The target is a phage gp6-like head-tail connector protein, part of the family that helps join a phage's head to its tail. The chemical problem is a mixed surface. Greasy residues form a strip along its helices, and charged residues of both signs border that strip. A binder has to fill the greasy part snugly while placing the right charge opposite each charged neighbor.

Target sequence: MITLTDIKQHLRLDLNPDSETDPELQRMLDAAMDHVSQYLNRPVPWTDESSSEDVFPASVQAAVLLIVGDLYENREGATNGSVITANPTVERLLHMYRVGLGV

The starting binder is a 90-residue minibinder that meets this surface with two helices, called helix 1 and helix 2 below.

Starting binder sequence: SKKVYREKFNINGHTYEMELEVDEDMSEREFVNKLMRAAWKVRRSFRRNLRRDAKGLSEEEYQRLRMEFLEILADIALYIIQDFPRRKSH

Backbone model:
């Protein structure tokens, strides 16, 4: 599971807890996870049915962090209505784990 | 047991380098964090250069350069992820 510490390290933010900004970062993480889950058409992380282990591949984790970064940058300076548009980096990191597409 | 990834590329006359050092016994979470910190750093440098160069670019050229960067970043990230000793195979 990706944590706020992971996000703060990714974005080079102060690691100290911040009761005002931490909920905002958590909402961005939740949004990124929902986006990735929708794109993959599966829960994220998912459970391997034979081993009962959670599966959260490195490329999927990377995609989540990229999306959080995009949300954070758009919140910090640009437009409020900016889309998490199709990003080739994100799509390529996720592609091999999509389900229901006839791979 | 350390491994250093150093990937250089050029876009529109600017040279970029994505570098990270990983321990081969590092957790997958720590690995992803290092990778993405490196990716974010080079992306920030690219965006600064692209913004500076945009004054002389058509919209088509601007988007082409942006897409070129995003494809290279994907190539490097996927290569490093595949090369890192991972066990979540399938």
């Amino acid at each position: 599971m990706i944590t706020l510490t992971d996000i703060k390290q990714h974005l080079r933010l102060d690691l100290n807890p911040d009761s005002e900004t931490d909920p905002e970062l958590q909402r961005m993480l939740d949004a990124a996870m929902d986006h990735v889950s929708q794109y993959l058409n599966r829960p994220v992380p998912w459970t391997d049915e034979s081993s009962s282990e959670d599966v959260f591949p490195a490329s999927v984790q990377a995609a989540v962090l990229l999306i959080v970064g995009d949300l954070y940058e758009n919140r910090e300076g640009a437009t409020n209505g900016s889309v998490i548009t199709a990003n080739p980096t994100v799509e390529r990191l996720l592609h091999m784990y999509r389900v229901g597409l006839g791979v | 047991s350390k491994k250093v990834y150093r990937e250089k590329f050029n876009i529109n006359g600017h040279t970029y380098e994505m570098e990270l050092e990983v321990d081969e016994d590092m957790s997958e979470r720590e690995f992803v964090n290092k990778l993405m910190r490196a990716a974010w750093k080079v992306r920030r440098s690219f965006r600064r250069n692209l913004r500076r160069d945009a004054k002389g670019l058509s919209e088509e050229e601007y988007q082409r350069l942006r897409m070129e960067f995003l494809e290279i970043l994907a190539d490097i990230a996927l290569y490093i992820i595949q090369d890192f000793p991972r066990r979540k195979s399938h």

Everything here, structures and outcomes alike, comes from computed interface scores; nothing was measured in a lab. Each round tries one or more mutations on the current lead, which changes only when a variant scores above it.

## Round 1: I81K

Isoleucine 81, near the end of helix 2, becomes lysine, and the modelled interface deteriorates badly. The lead stays as it is. In the lead, Ile81 rests against the target's Ala58 and Ser59. With Lys81 the model no longer settles on a reliable placement, so there are no new contacts to read. A likely reason is that a charged side chain suits this small, mostly greasy patch poorly, with no acidic partner among the residues it faced.

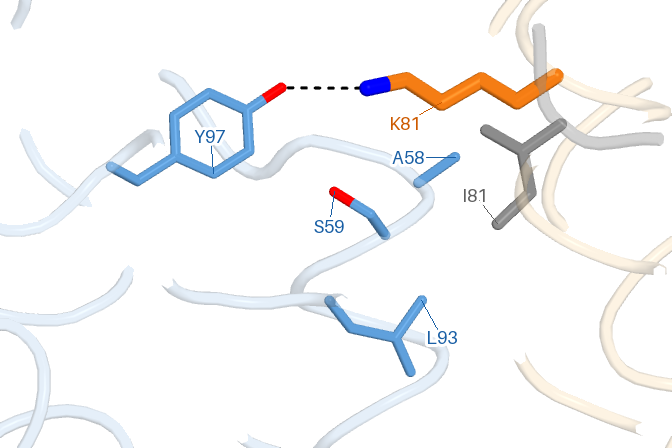
Close-up of I81K near the target's Ala58, Ser59, Leu93 and Tyr97, with the old side chain gray, the new one orange and the target's residues blue. Only one of the repeated predictions is pictured each time, with dashes for its possible hydrogen bonds; the text counts only contacts that most of the models share.

## Round 2: L73Q

Leucine 73, in the middle of helix 2, becomes glutamine. The prediction comes out level with the lead, which is kept. Leu73 packs against the target's Thr89, while Gln73 only grazes it. Elsewhere, the binder's Arg37 gains a hydrogen bond from its backbone to Arg12 of the target, and Trp40 gains contacts with Arg12 and the backbone of Leu11. Those gains may offset the lost packing, which was modest to begin with.

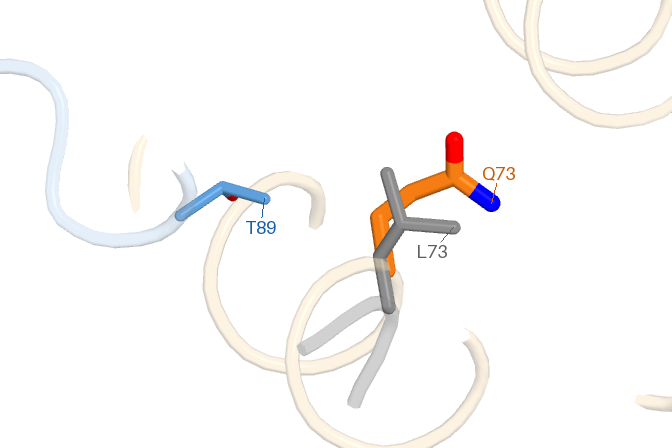
Close-up of L73Q beside the target's Thr89.

## Round 3: V32W

Valine 32, on helix 1, becomes tryptophan, and the variant falls far behind in the prediction. Valine stays. It packs on the target's Ala58 and Gln61, a snug spot for a small greasy side chain. Once Trp32 is in place, the model cannot position the binder with confidence. Tryptophan is greasy too, so size is the likelier problem than polarity.

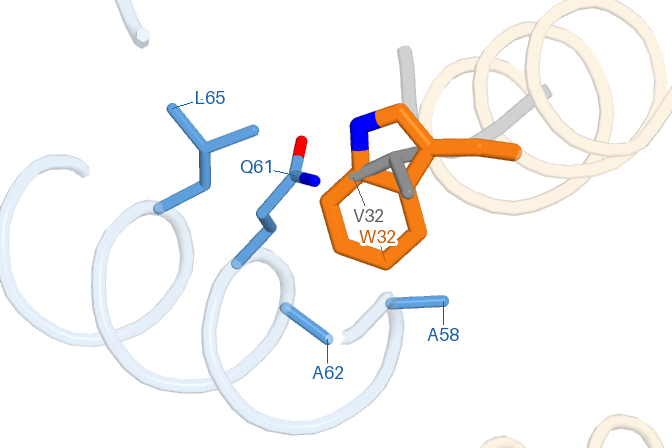
Close-up of V32W near the target's Ala58, Gln61, Ala62 and Leu65.

## Round 4: E71Y

Glutamate 71, on helix 2, becomes tyrosine, for a predicted loss. The lead keeps its glutamate. Glu71 packs on the target's Pro88 and holds Arg92 twice, through a salt bridge and a backbone hydrogen bond. Tyr71 still packs on Pro88, but both links to Arg92 are gone. Arg44 of the binder picks up a hydrogen bond to the backbone of the target's Leu11, which does not make up the difference. The simplest reading is that a neutral side chain cannot replace the negative charge facing Arg92.

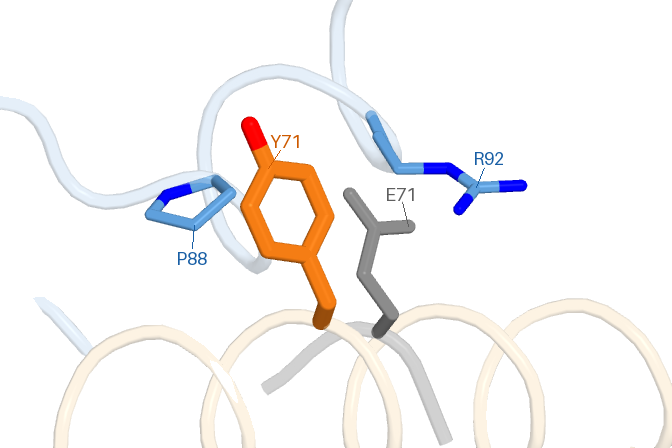
Close-up of E71Y beside the target's Pro88 and Arg92.

## Round 5: V32G

Position 32 is tested again, this time with glycine, and again the result scores far below the lead. Valine remains. Glycine has no side chain to cover Ala58 and Gln61 on the target, and the model loses its confident placement of the binder. Glycine also tends to loosen helices, so lost packing and a less stable helix 1 are both plausible causes.

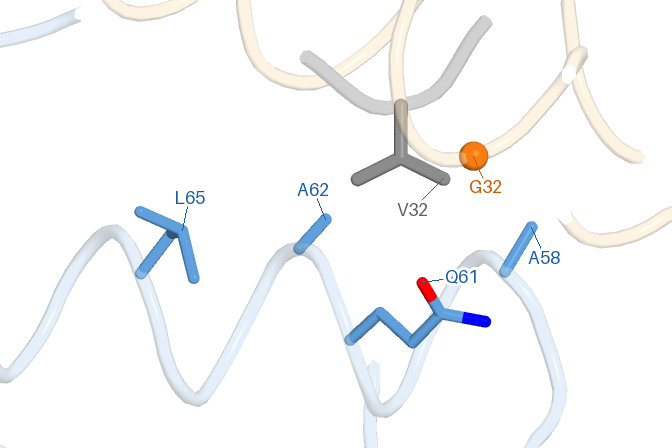
Close-up of V32G near the target's Ala58, Gln61, Ala62 and Leu65.

## Round 6: R37S, W40T, R43Y, E71Q

Three mutations fall on helix 1 (R37S, W40T, R43Y) and one on helix 2 (E71Q). Together they leave the modelled interface much worse, and none is carried forward. In the lead, Arg37 reaches His10 and the backbone of Gln9 on the target; Trp40 covers His10, Leu11, Gly69 and Glu73; Arg43 forms salt bridges with Asp70 and Glu73; and Glu71 pairs with Arg92. The variant has no dependable pose, so the loss cannot be assigned to one mutation. The set does remove a large aromatic and three charges at once, which probably strips away too much.

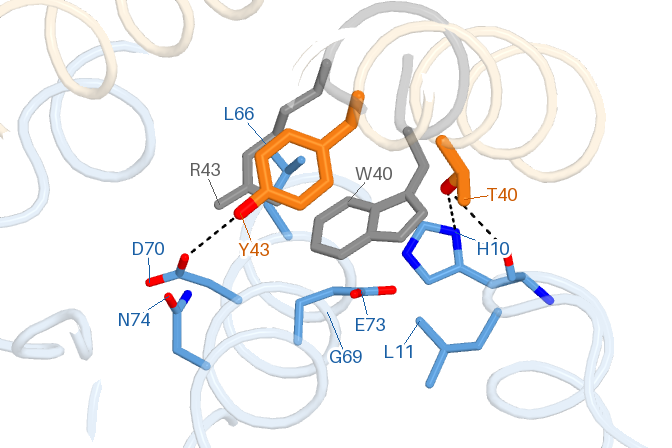
Close-up of W40T and R43Y near the target's His10, Leu11, Leu66, Gly69, Asp70, Glu73 and Asn74.

## Round 7: R29W, R43N, R47Y, L73K

Here R29W, R43N and R47Y change helix 1, and L73K changes helix 2. The variant comes out behind in the prediction, so the lead stands. Arg29 gives up its salt bridge with the target's Asp6, though Trp29 packs on Ile2, Asp6 and Leu65 instead. Asn43 and Tyr47 find no lasting partner where two arginines had paired with Asp70 and Glu73, and Lys73 hardly meets Thr89. Glu28, Val32 and Asn33 gain contacts, while Trp40 loses His10. The unpaired acids on the target are a reasonable suspect, but the four changes cannot be separated.

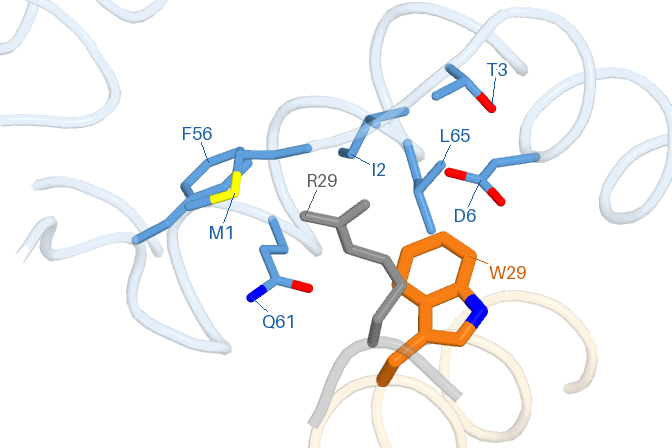
Close-up of R29W near the target's Met1, Ile2, Thr3, Asp6, Phe56, Gln61 and Leu65.

## Round 8: R37Y, W40N, L73I, D75S

R37Y and W40N alter helix 1; L73I and D75S alter helix 2. The score is about the same as the lead's, and the lead is retained. Tyr37 swaps Gln9 and His10 for packing and a hydrogen bond with the target's Arg12. Asn40 keeps His10 and Leu11 but drops Gly69 and Glu73. Ile73 turns from Thr89 to Leu66, and Ser75 holds Arg92 by a hydrogen bond instead of a salt bridge. Nearby, the binder's Arg66 takes over Asp70 as Arg43 lets it go. Gains and losses seem to cancel, which hides what each mutation does alone.

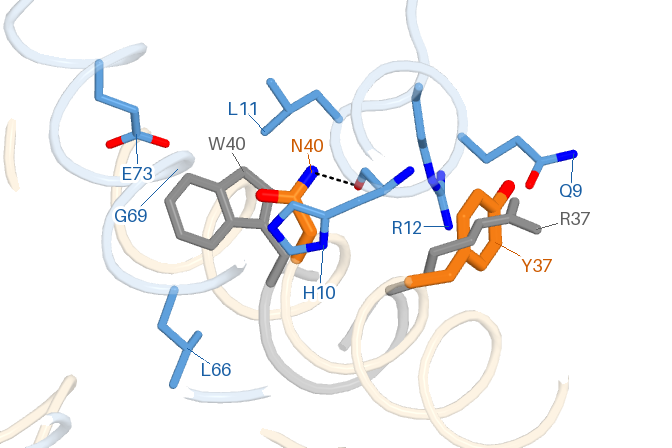
Close-up of W40N and R37Y near the target's Gln9, His10, Leu11, Arg12, Leu66, Gly69 and Glu73.

## Round 9: M36A, W40Q, L70I, L78Q

M36A and W40Q sit on helix 1, L70I and L78Q on helix 2. The group scores far below the lead and is dropped. The originals do much of the greasy work: Met36 packs on the target's His10, Ala62, Leu65 and Leu66, Trp40 on His10, Leu11, Gly69 and Glu73, Leu70 on Asn87 and Pro88, and Leu78 on Arg92 and Leu93. After the change no trustworthy pose remains. Less greasy surface overall is the likely cause, though the share owed to each position is unknown.

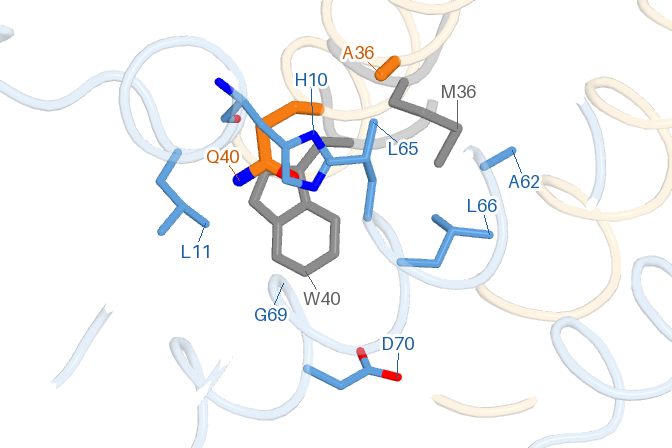
Close-up of W40Q and M36A near the target's His10, Leu11, Ala62, Leu65, Leu66, Gly69 and Asp70.

## Round 10: L70D

Leucine 70, on helix 2, becomes aspartate, and the modelled interface deteriorates. Leucine is kept. Asp70 on the binder retains the backbone hydrogen bond to the target's Thr89, but the packing on Asn87 and Pro88 disappears, and neighboring Leu73 also loses Thr89. A small charged group probably cannot replace leucine's greasy contact with Pro88.

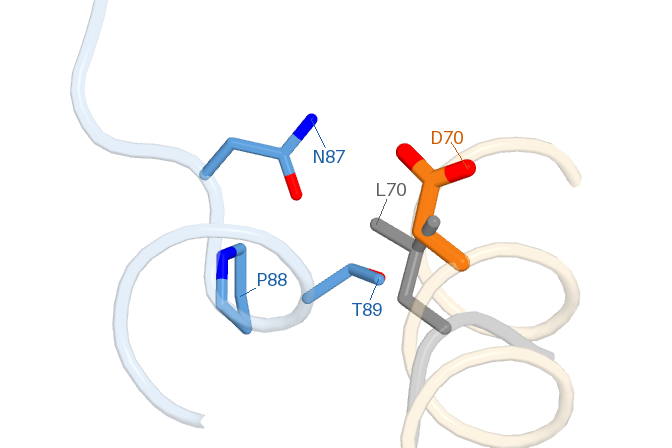
Close-up of L70D near the target's Asn87, Pro88 and Thr89.

## Round 11: W40L

Tryptophan 40, central on helix 1, becomes leucine, giving a predicted loss. The tryptophan stays in the lead. Trp40 spans His10, Leu11, Gly69 and Glu73 on the target; Leu40 keeps only His10. Leucine is greasy as well, so what seems to be missing is the reach of a broad, flat ring.

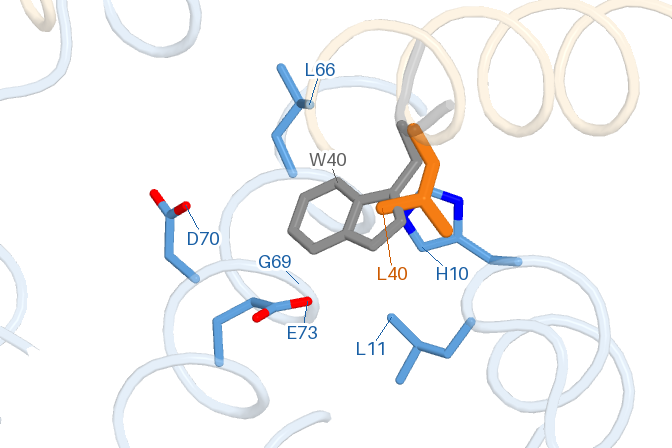
Close-up of W40L near the target's His10, Leu11, Leu66, Gly69, Asp70 and Glu73.

## Round 12: R43T, R44N, R47K, D75A

R43T, R44N and R47K fall on helix 1, and D75A on helix 2. The variant scores below the lead, which does not change. Thr43 and Asn44 make no steady contact, Lys47 only brushes the target's Glu73, and Ala75 leaves Arg92 without its salt bridge. Losing Arg44 does remove a like charge close to the target's Arg12. Even so, the set gives up several opposite-charge pairs, a plausible reason for the loss, with no way to divide the blame.

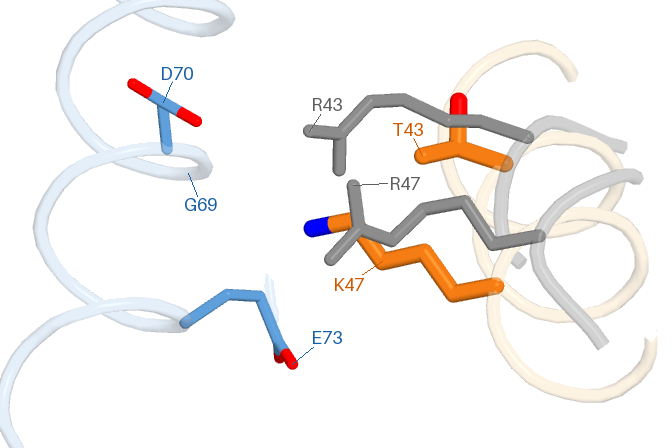
Close-up of R47K and R43T near the target's Gly69, Asp70 and Glu73.

## Round 13: K41D

Lysine 41, on helix 1, becomes aspartate, and this variant comes out ahead in the prediction. K41D joins the lead. Lys41 had no steady contact with the target; Asp41 forms a salt bridge with Arg12. Arg44 no longer crowds Arg12 with a matching charge, and Trp40 trades His10 for Tyr72. Placing a negative charge by a positive one that lacked a partner is the likely source of the gain.

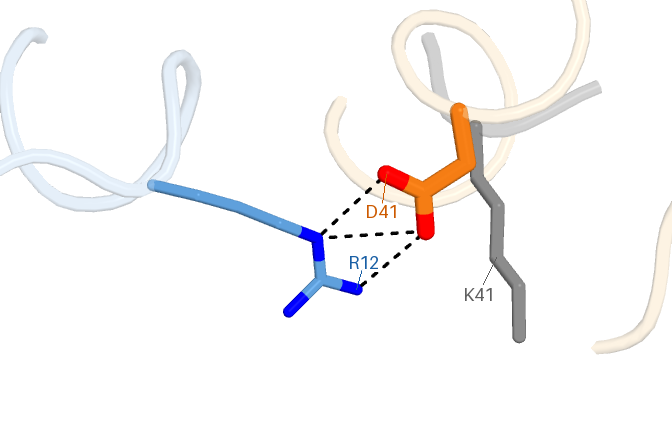
Close-up of K41D beside the target's Arg12.

## Round 14: V32L

Valine 32 is now changed to leucine, and the prediction falls behind the new lead. Valine holds its place. Leu32 still packs on the target's Gln61 but exchanges Ala58 for Ala62. Met36 gains His10, while Glu71 loses its backbone hydrogen bond to Arg92. Leucine is only slightly larger than valine, so this spot appears sensitive to size.

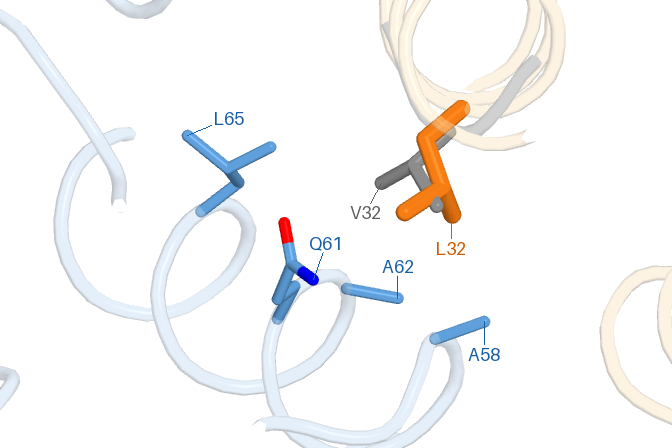
Close-up of V32L near the target's Ala58, Gln61, Ala62 and Leu65.

## Round 15: R37D, R43L, R47M, A77V

R37D, R43L and R47M change helix 1, and A77V changes helix 2. The modelled interface improves, and all four mutations enter the lead. Arg37 had sat near the target's Arg12, like beside like; Asp37 forms a salt bridge with it. Leu43 gives up the salt bridge with Asp70 and packs on Gly69 and Glu73. Met47 keeps its packing on Glu73 without the charge pairing, and Val77 makes only light contact with Ala62 and Leu93. Trp40 gains Ile7, His10 and the backbone of Leu65, while Glu28, Asn33 and Met36 each lose a contact. Better charge matching at Arg12 may help, but the gain belongs to the group.

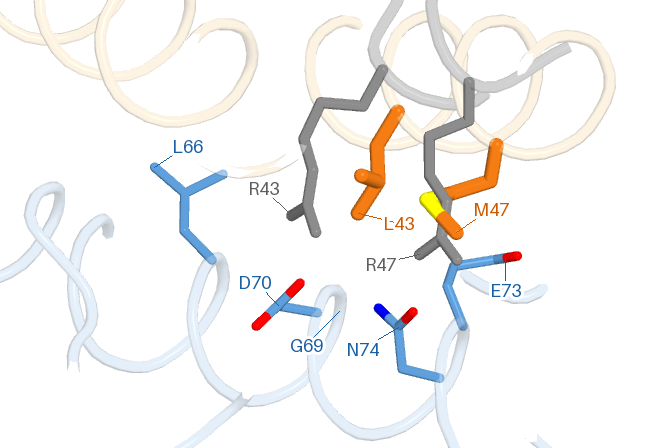
Close-up of R43L and R47M near the target's Leu66, Gly69, Asp70, Glu73 and Asn74.

## Round 16: Q63R

Glutamine 63, on helix 2, becomes arginine, with no real change in the predicted score. The lead keeps glutamine. Gln63 packs on the target's Val83, whereas Arg63 has no steady contact, and Glu71 loses its packing on Arg92. The contacts alone would suggest a small loss, so they do not explain the level result.

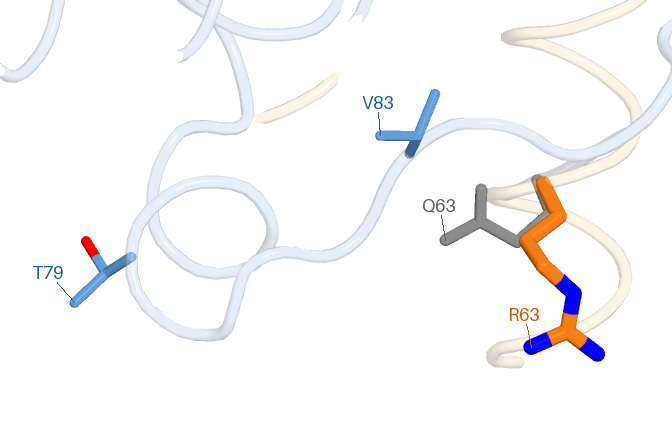
Close-up of Q63R near the target's Thr79 and Val83.

## Round 17: W40F

Tryptophan 40 becomes phenylalanine, a predicted gain, and Phe40 is carried forward. It keeps the packing on the target's His10, Leu11, Leu65 and Gly69 but gives up Ile7, Val68 and the hydrogen bond to Leu65's backbone. Met36 gains His10 and Arg44 packs on Arg12, while Asp37 loses its salt bridge with Arg12. The smaller aromatic ring may simply fit better here, though the contact changes do not clearly account for the gain.

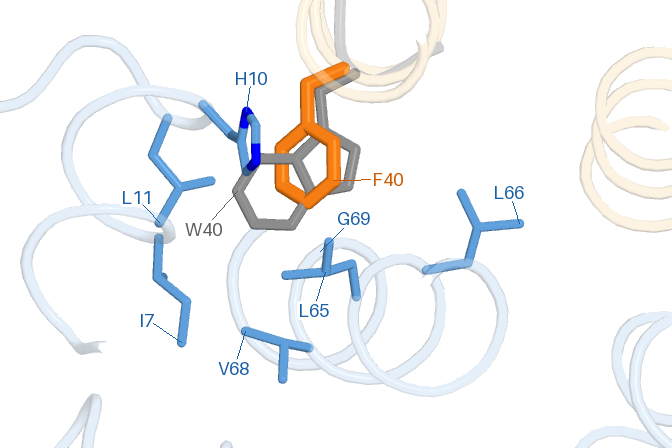
Close-up of W40F near the target's Ile7, His10, Leu11, Leu65, Leu66, Val68 and Gly69.

## Round 18: R51K

Arginine 51, toward the end of helix 1, becomes lysine, and the two versions score about the same. Arginine stays. Both side chains form a salt bridge with the target's Glu73 and a hydrogen bond to its backbone. Since both are positively charged, a near-even result makes sense.

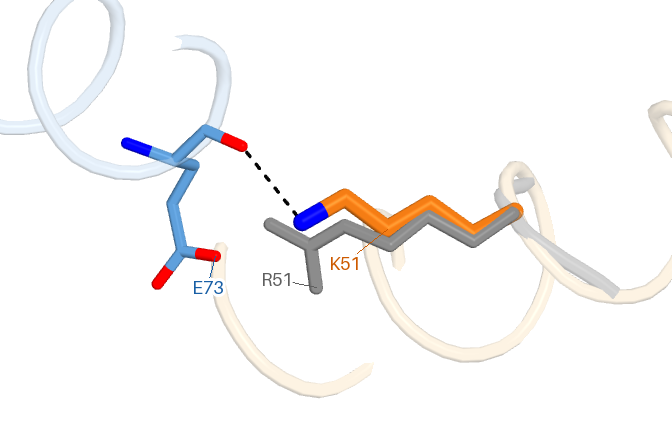
Close-up of R51K beside the target's Glu73.

## Round 19: R86Y

Arginine 86, in the loop after helix 2, becomes tyrosine, and the prediction hardly moves. The lead is unchanged. Either side chain makes only slight contact with the target's Ala58, so this position probably contributes little.

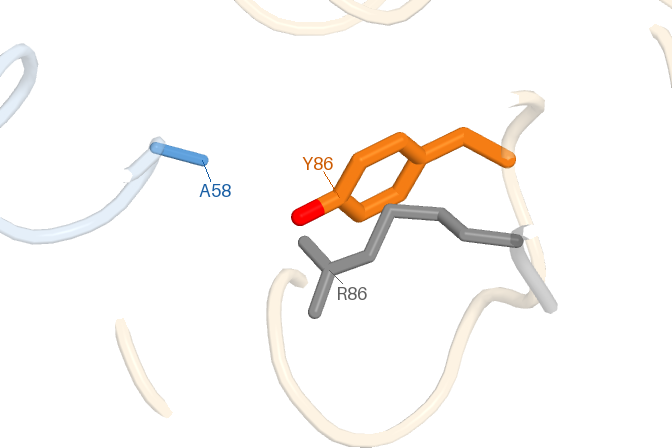
Close-up of R86Y near the target's Ala58, with the old binder laid onto the new pose.

## The final design

The overall best is the lead set in round 17, carrying R37D, W40F, K41D, R43L, R47M and A77V. It scores far above the starting design, and its modelled pose is confident.

Final binder sequence: SKKVYREKFNINGHTYEMELEVDEDMSEREFVNKLMDAAFDVLRSFMRNLRRDAKGLSEEEYQRLRMEFLEILADIVLYIIQDFPRRKSH

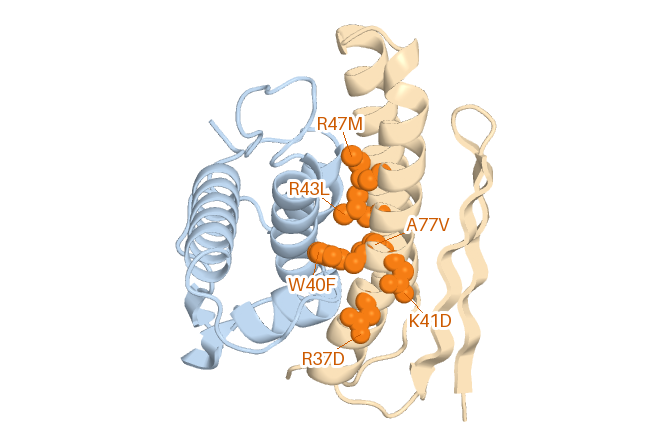
The whole final complex, with the target pale blue, the binder pale orange and the side chains that differ from the start shown as orange spheres.

## What this target wants from a binder

The predictions favor a greasy core on helix 1. Position 32 wants valine: glycine, leucine and tryptophan all lose there. Position 40 favors an aromatic, with phenylalanine ahead of tryptophan and leucine behind it, although asparagine broke even within a group of four. Met36 covers much of the same strip, but its replacement was tested only in a losing group.

On helix 2, the predictions favor greasy side chains at 70 and 81, and clearly disfavor a charge at either. Position 73 is more forgiving.

Charges should answer the target's own. Asp41 suits Arg12, and Glu71 suits Arg92. Asp75 also pairs with Arg92, but it was changed only alongside other positions. Near Glu73, a positive charge at 51 works as arginine or lysine. Positions 43 and 47 need not be charged, since leucine and methionine there belong to a winning group; polar replacements appeared only in groups that failed to win.

What to avoid, on this evidence, is a charge buried against greasy residues, a bulky or missing side chain at 32, and the loss of several core contacts at once. Positions 63 and 86 appear to matter little. All of this describes what the model prefers, and whether the design truly binds remains unknown.